# Designing a nanobody against acyl carrier protein

The target, acyl carrier protein: MSYVEAIAQVVSERTGYKAEDITADHTFAELGIDSLDTVELMMALEDVLGFEIELDQAVRTVGELDAFLQGMQG

The starting binder, a nanobody: EVQLVESGGGLVQPGGSLRLSCAASGYAFSTIAYGWYRQAPGKGREFVAAIDSGGRTKYADSVKGRFTISRDNSKNTVYLQMNSLRAEDTAVYYCAAIVSVDYIIFYWGQGTQVTVSS

Modelled complex:
Amino acid sequence: MSYVEAIAQVVSERTGYKAEDITADHTFAELGIDSLDTVELMMALEDVLGFEIELDQAVRTVGELDAFLQGMQG
Amino acid sequence: EVQLVESGGGLVQPGGSLRLSCAASGYAFSTIAYGWYRQAPGKGREFVAAIDSGGRTKYADSVKGRFTISRDNSKNTVYLQMNSLRAEDTAVYYCAAIVSVDYIIFYWGQGTQVTVSS
């Protein structure tokens, strides 16, 4: 199950980007996500997805976070 | 690379206070954000508080008004002052370093146990 749309929605709510303009190839740096934004995004994403996220590896792009989340559900 | 060592956990009665410390070692303490997370038995790790390099803070709603995060750059240490403790606060508390430059990565400490029981 892909989480790209959920990630895009959460990012759009915390930045000036529209969800439809966010793709798996976008880096979080390009989207203007700083360290406190990261905390807020992870919390918001947990609420949307209904499970806790324990990110302990490097992710650069929306697609990489999606892949990490898919691995957690496996 | 950042290394984190938590201390200050223990057993405390409801309504009591504890102060957790997280000693950070690594080149970039003053430029990195830090946070506290906790994990209760049978649950996932949840966010508690964070502080960025500029001193901005964020708290989980469940601890707001009771817990205070702070940092002391001269000692390379992050603190969590926990007041008005409740049984629900019982957990292993983890310090985290939050790096988000070209990519997002979290570095985690070993955890310190906080037990709130009568």

The site combines helical target residues, including Ser35, Leu36, Thr38, Val39 and Glu40, with a loop running from Glu52 to Arg60. The nanobody meets it with CDR2, CDR3 and part of its framework. Residues are numbered sequentially along each chain, not by an antibody scheme.

Every structure here, and every verdict on binding, is computed rather than measured.

## Round 1: I104G

Would I104G, in CDR3, loosen the binder's grip?

Result: Yes, its predicted grip loosens.

The binder's Ile104 rests against the target's Phe28 and Thr38 and makes a backbone hydrogen bond with Val59. With glycine, no reliable bound pose emerges. Glycine keeps the backbone atoms, so the missing hydrophobic side chain or added flexibility is probably responsible. Ile104 stays.

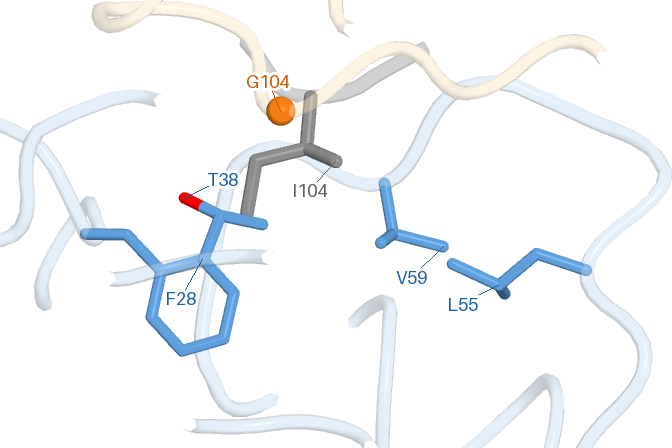
I104G beside target Phe28, Thr38, Leu55 and Val59, with the old side chain gray, the new one orange and target residues blue. The close-ups each come from a single predicted structure, whose polar contacts are dashed; the description keeps to bonds found in a majority of the models.

## Round 2: I98N

How does I98N, also in CDR3, alter the interaction?

Result: The modelled interaction is diminished.

The binder's Ile98 lies against the target's Ser35. With asparagine, the complex cannot be placed with confidence, which suggests that a polar amide is a poor replacement for hydrocarbon here. Ile98 stays.

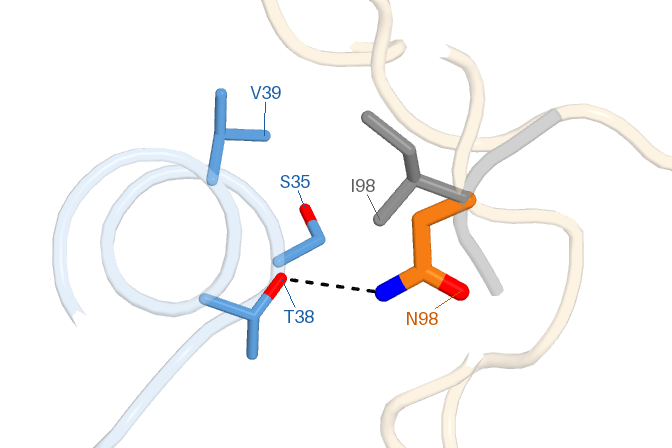
I98N with target Ser35, Thr38 and Val39.

## Round 3: R56W

True or false: R56W, in CDR2, would outperform the best design so far?

Result: False, the two are predicted to roughly tie.

The binder's Arg56 forms a salt bridge with the target's Asp34 and leans on Leu36. Tryptophan gives up the bridge and only grazes Leu36. The charge pair seems dispensable, perhaps because water competes for it. With nothing gained, Arg56 stays.

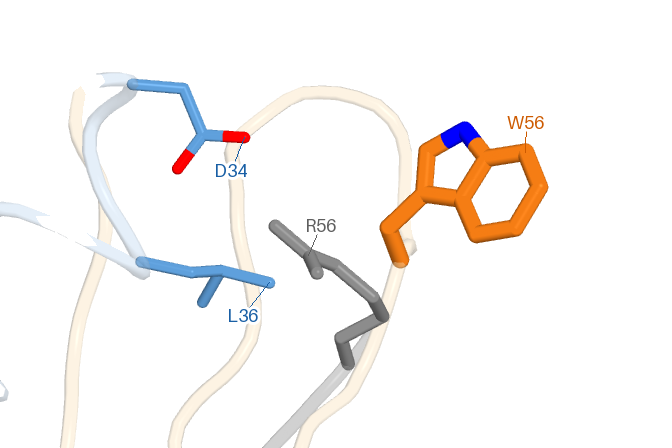
R56W with target Asp34 and Leu36.

## Round 4: I104L

Would I104L cost the binder some of its hold?

Result: No, its hold is expected to tighten.

Leucine keeps isoleucine's contacts with the target's Phe28, Thr38 and Val59, and now also packs against Val59. The binder's Phe106 gains a backbone hydrogen bond with target Leu55, and its Arg45 gains one to target Glu52. Leucine branches farther from the backbone, which may let CDR3 settle better along the target loop. I104L is carried forward.

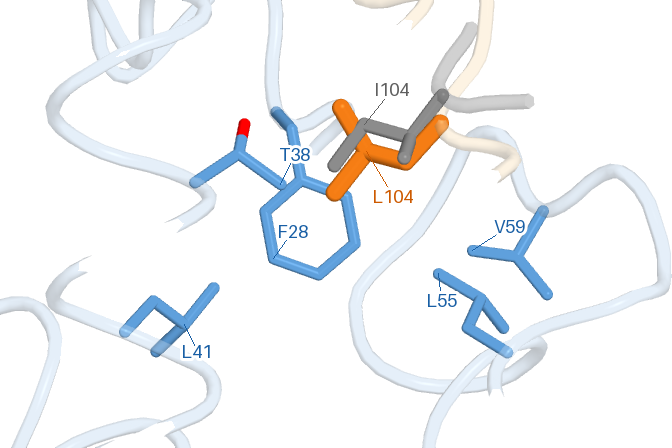
I104L with target Phe28, Thr38, Leu41, Leu55 and Val59.

## Round 5: D52Y

What does D52Y, in CDR2, do to the interaction?

Result: The predicted interaction is greatly weakened.

The binder's Asp52 sits against the target's Leu36. An aromatic ring might seem a natural partner for leucine, yet tyrosine leaves no dependable pose. The ring may be too large, or aspartate may help shape CDR2. Asp52 stays.

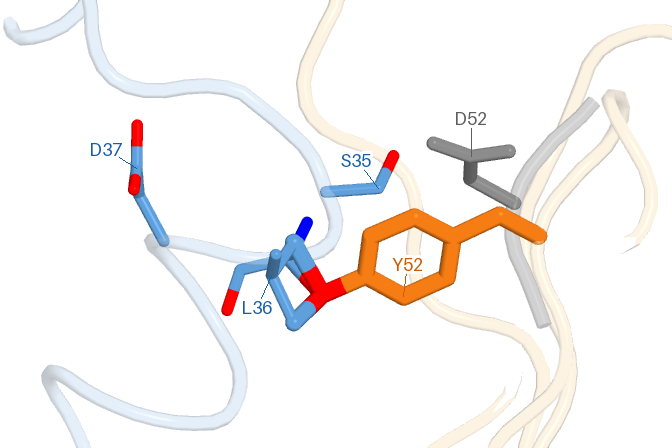
D52Y with target Ser35, Leu36 and Asp37.

## Round 6: K58L

True or false: K58L, in CDR2, would beat the best design so far?

Result: True, it is predicted to bind better.

The binder's Lys58 touches the target's Glu40 and, in this design, forms a salt bridge with it. Leucine loses the bridge but still contacts Glu40 and adds Val39. Covering that hydrophobic spot on the helix appears to be worth more than pairing the charges. K58L is carried forward.

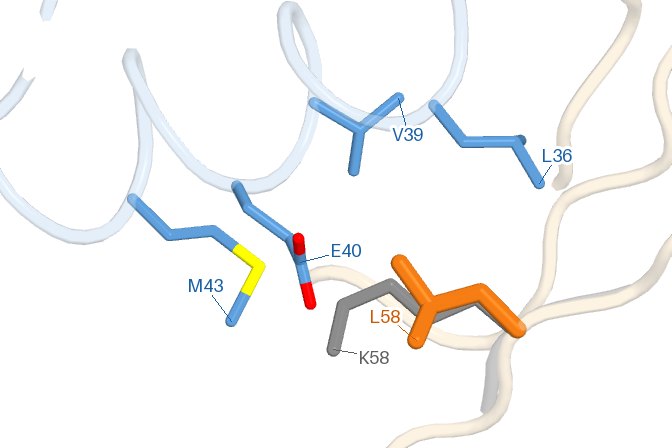
K58L with target Leu36, Val39, Glu40 and Met43.

## Round 7: V101G

Would the V101G variant, altered in CDR3, lose grip?

Result: No, its computed grip tightens.

Valine and glycine alike only brush the target's Ala29. Nearby, the binder's Ser100 gains contact with target Asp34, while its Leu104 stops packing against target Val59. These shifts offer no clear explanation, though glycine may let the loop turn more easily. V101G is carried forward.

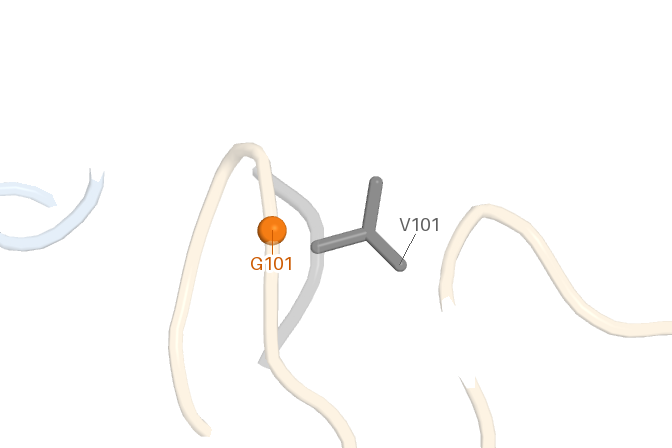
V101G, with no target residue close enough to be drawn.

## Round 8: Y103F

How does Y103F, in CDR3, affect the interaction?

Result: The modelled interaction is essentially unaltered.

Both rings lie against the target's Ala58 and Arg60. The ring apparently supplies the contact, with tyrosine's hydroxyl adding little. Tyr103 stays.

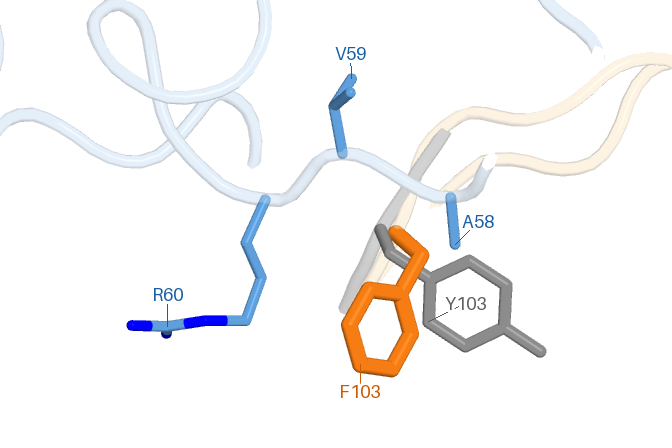
Y103F with target Ala58, Val59 and Arg60.

## Round 9: L104I

True or false: L104I, restoring the original residue, would outperform the best design so far?

Result: False, it is predicted to underperform.

Isoleucine keeps the contacts with target Phe28, Thr38 and Val59 and adds Leu55. However, the hydrogen bond from the binder's Ser100 moves from the backbone of target Ser35 to that of Ile33. As in round 4, branching seems to affect how the wider loop sits. Leu104 stays.

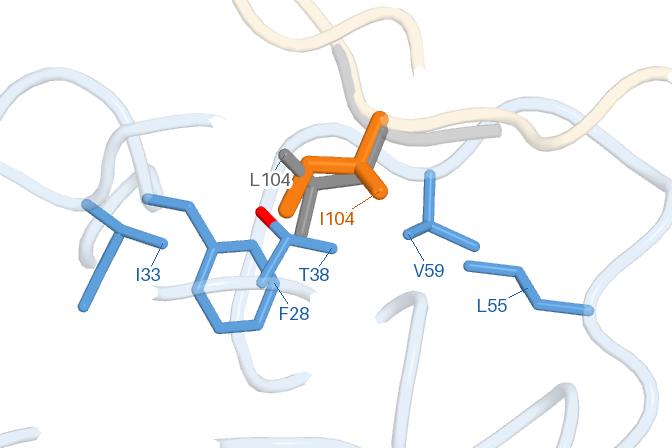
L104I with target Phe28, Ile33, Thr38, Leu55 and Val59.

## Round 10: F106Y

Would F106Y, in CDR3, loosen the binder's hold?

Result: Yes, its predicted hold loosens sharply.

The binder's Phe106 nestles among the target's Thr38, Met42 and Leu55, and its backbone hydrogen bonds with that of Leu55. Tyrosine loses both Met42 and that bond, although the binder's Leu104 regains packing against target Val59. Unlike position 103, this largely nonpolar spot probably has no room or partner for a hydroxyl. Phe106 stays.

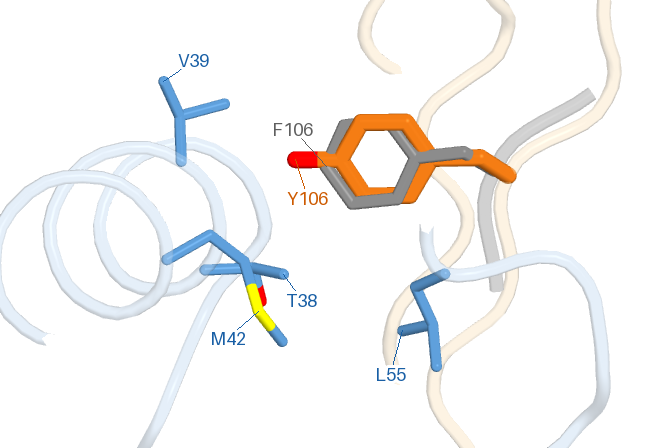
F106Y with target Thr38, Val39, Met42 and Leu55.

## Round 11: S100L

How does S100L, in CDR3, change the interaction?

Result: The computed interaction is much diminished.

The binder's Ser100 touches the target's Asp34 and Ser35 and hydrogen bonds to the Ser35 backbone. Leucine, with no hydroxyl, keeps only Asp34. The surrounding contacts reshuffle: binder Leu104, for example, trades packing on target Phe28 for Leu55 and Val59, and binder Ile98 loses target Thr38. Serine may be anchoring the loop at the start of the helix. Ser100 stays.

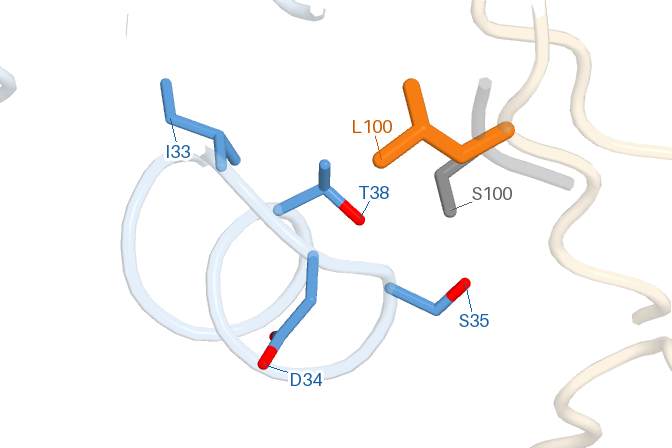
S100L with target Ile33, Asp34, Ser35 and Thr38.

## Round 12: I105R

True or false: I105R, in CDR3, would improve on the best design so far?

Result: True, it is expected to bind better.

Arginine preserves isoleucine's packing against the target's Asp56, Gln57 and Ala58 and adds a hydrogen bond to the Asp56 backbone. The binder's Asp102 also gains a backbone hydrogen bond to target Arg60, and its Leu104 reaches target Ile33. A long hydrocarbon stem with a hydrogen-bonding tip seems well suited to this polar loop. I105R is carried forward.

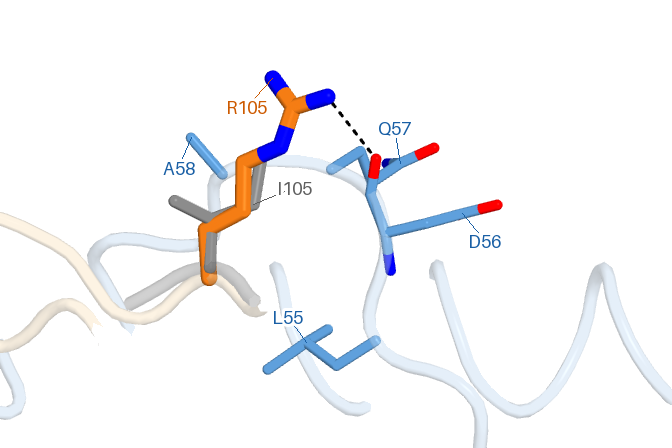
I105R with target Leu55, Asp56, Gln57 and Ala58.

## Round 13: A28P

Would A28P, in CDR1, weaken the binder's grip?

Result: No, its predicted grip stays about the same.

Neither alanine nor proline makes lasting contact with the target, so stiffening the binder here probably has little bearing on the interface. The binder keeps Ala28.

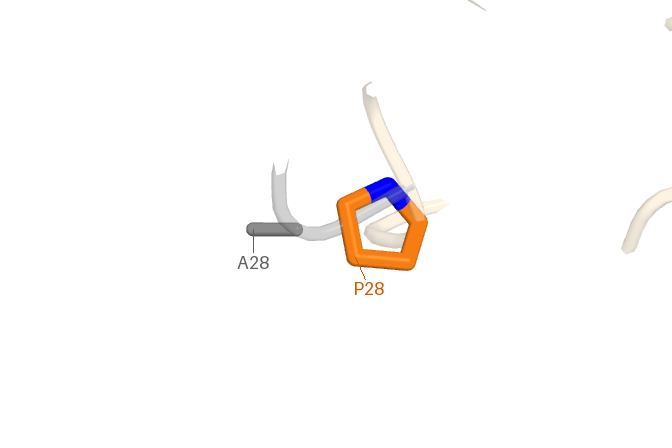
A28P, with no target residue near enough to be drawn.

## Round 14: S100P

What effect does S100P have on the interaction?

Result: The modelled interaction is far weaker.

Proline loses serine's hydrogen bond and its contact with target Asp34, and only skims Ser35. Among other shifts, the salt bridge from binder Arg45 to target Glu54 disappears, as do the Arg60 and Ile33 contacts gained in round 12. Proline has no hydrogen-bond donor, and its rigidity may also distort the loop. Ser100 stays.

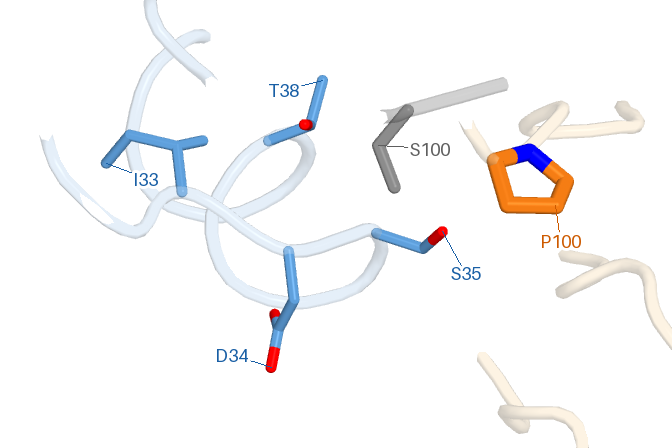
S100P with target Ile33, Asp34, Ser35 and Thr38.

## Round 15: I98M

True or false: I98M would outdo the best design so far?

Result: False, it is predicted to fall short.

The binder's Ile98 now packs against the target's Ser35, Thr38 and Val39. Methionine adds a backbone hydrogen bond to Ser35 but packs only against Val39, and binder Phe106 shifts its packing from target Leu55 to Val39. Hydrophobicity alone seems insufficient without isoleucine's compact, branched shape. Ile98 stays.

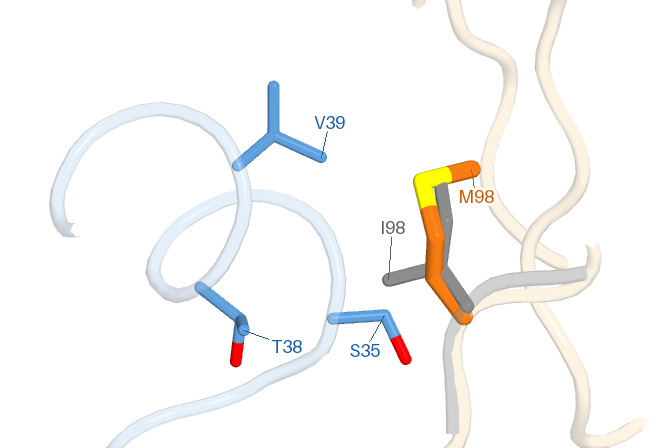
I98M with target Ser35, Thr38 and Val39.

## Round 16: R105L

Would the R105L variant lose grip on the target?

Result: Yes, its grip is expected to loosen.

Leucine still lies against the target's Asp56, Gln57 and Ala58, but the hydrogen bond to the Asp56 backbone is gone. Other contacts shift too, including the loss of binder Arg45's salt bridge with target Glu54. Both leucine and isoleucine trail arginine, suggesting that its polar tip provides the advantage. Arg105 stays.

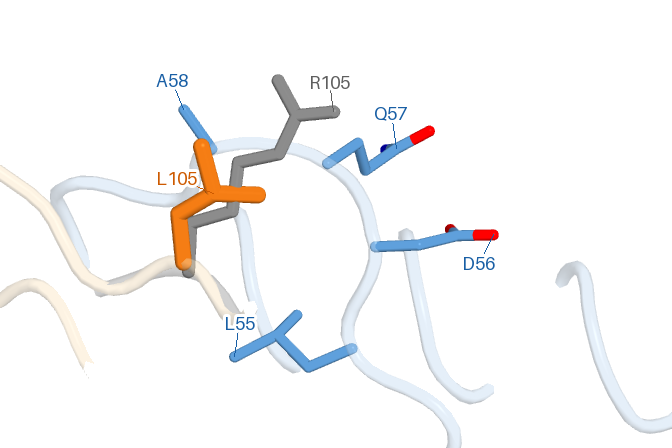
R105L with target Leu55, Asp56, Gln57 and Ala58.

## Round 17: S100H

How does S100H alter the interaction?

Result: The predicted interaction is diminished.

Histidine keeps contact with the target's Asp34 and Ser35, which may be why it costs less than leucine or proline. Like them, it misses the hydrogen bond to the Ser35 backbone, and binder Asp102 loses its bond to target Arg60. Serine's short reach probably matters as well as its polarity. Ser100 stays.

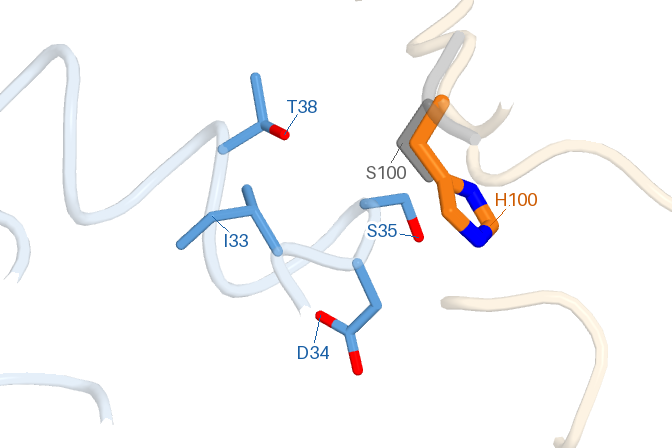
S100H with target Ile33, Asp34, Ser35 and Thr38.

## Round 18: I98Y

True or false: I98Y would outperform the best design so far?

Result: False, it is predicted to bind far worse.

Tyrosine retains target Val39 but loses Ser35 and Thr38. The binder's Leu58, Asp102 and Leu104 also let go of target Val39, Arg60 and Ile33, respectively. The bulky ring may be prying the surfaces apart. Ile98 stays.

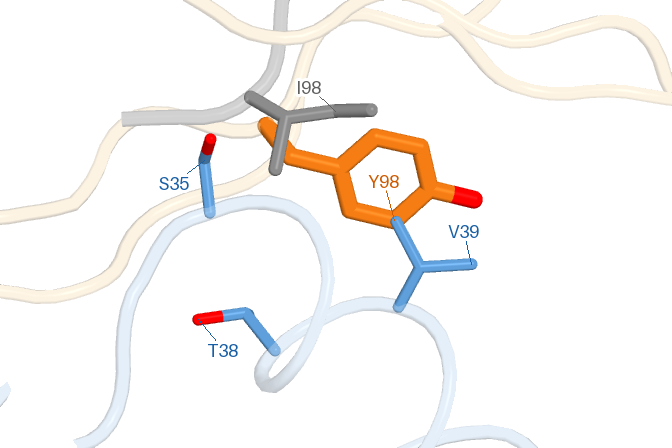
I98Y with target Ser35, Thr38 and Val39.

## The final design

The best design overall comes from round 12 and combines K58L, V101G, I104L and I105R. It is predicted to bind far better than the starting nanobody, with a confidently modelled interface.

Its sequence: EVQLVESGGGLVQPGGSLRLSCAASGYAFSTIAYGWYRQAPGKGREFVAAIDSGGRTLYADSVKGRFTISRDNSKNTVYLQMNSLRAEDTAVYYCAAIVSGDYLRFYWGQGTQVTVSS

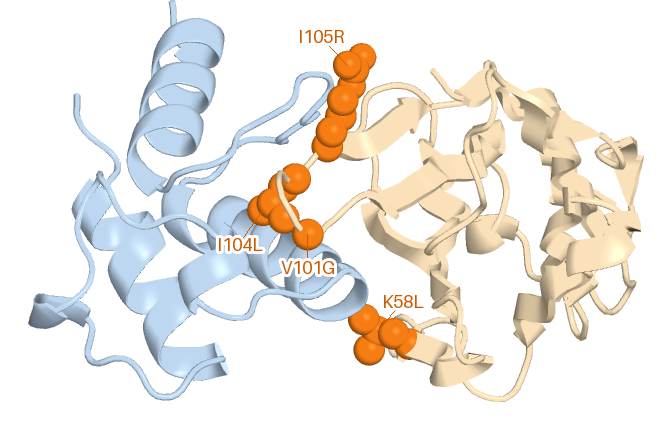
The whole final complex, with the target pale blue, the binder pale orange and the side chains that differ from the start as orange spheres.

## What this target wants

The predictions favor an interface carried mainly by CDR3, with closely fitted hydrophobic side chains. On the binder, that means isoleucine at 98 against target Ser35, Thr38 and Val39; leucine at 104 against target Phe28, Ile33 and Thr38; and phenylalanine at 106 against target Thr38, Met42 and Leu55. In CDR2, leucine at 58 covers target Val39 and does better than a lysine paired with Glu40.

The favored polar contacts involve the target's backbone. Binder Ser100 bonds to Ser35 and binder Arg105 to Asp56, while the main chain at binder positions 104 and 106 pairs with Val59 and Leu55. Glycine is preferred to valine at binder position 101. Binder positions 28, 56 and 103 each tolerate the one substitution tried.

The predictions argue against tyrosine at binder positions 52, 98 and 106, asparagine or methionine at 98, and leucine, proline or histidine at 100. They also disfavor glycine or isoleucine at 104 and a purely hydrophobic side chain at 105.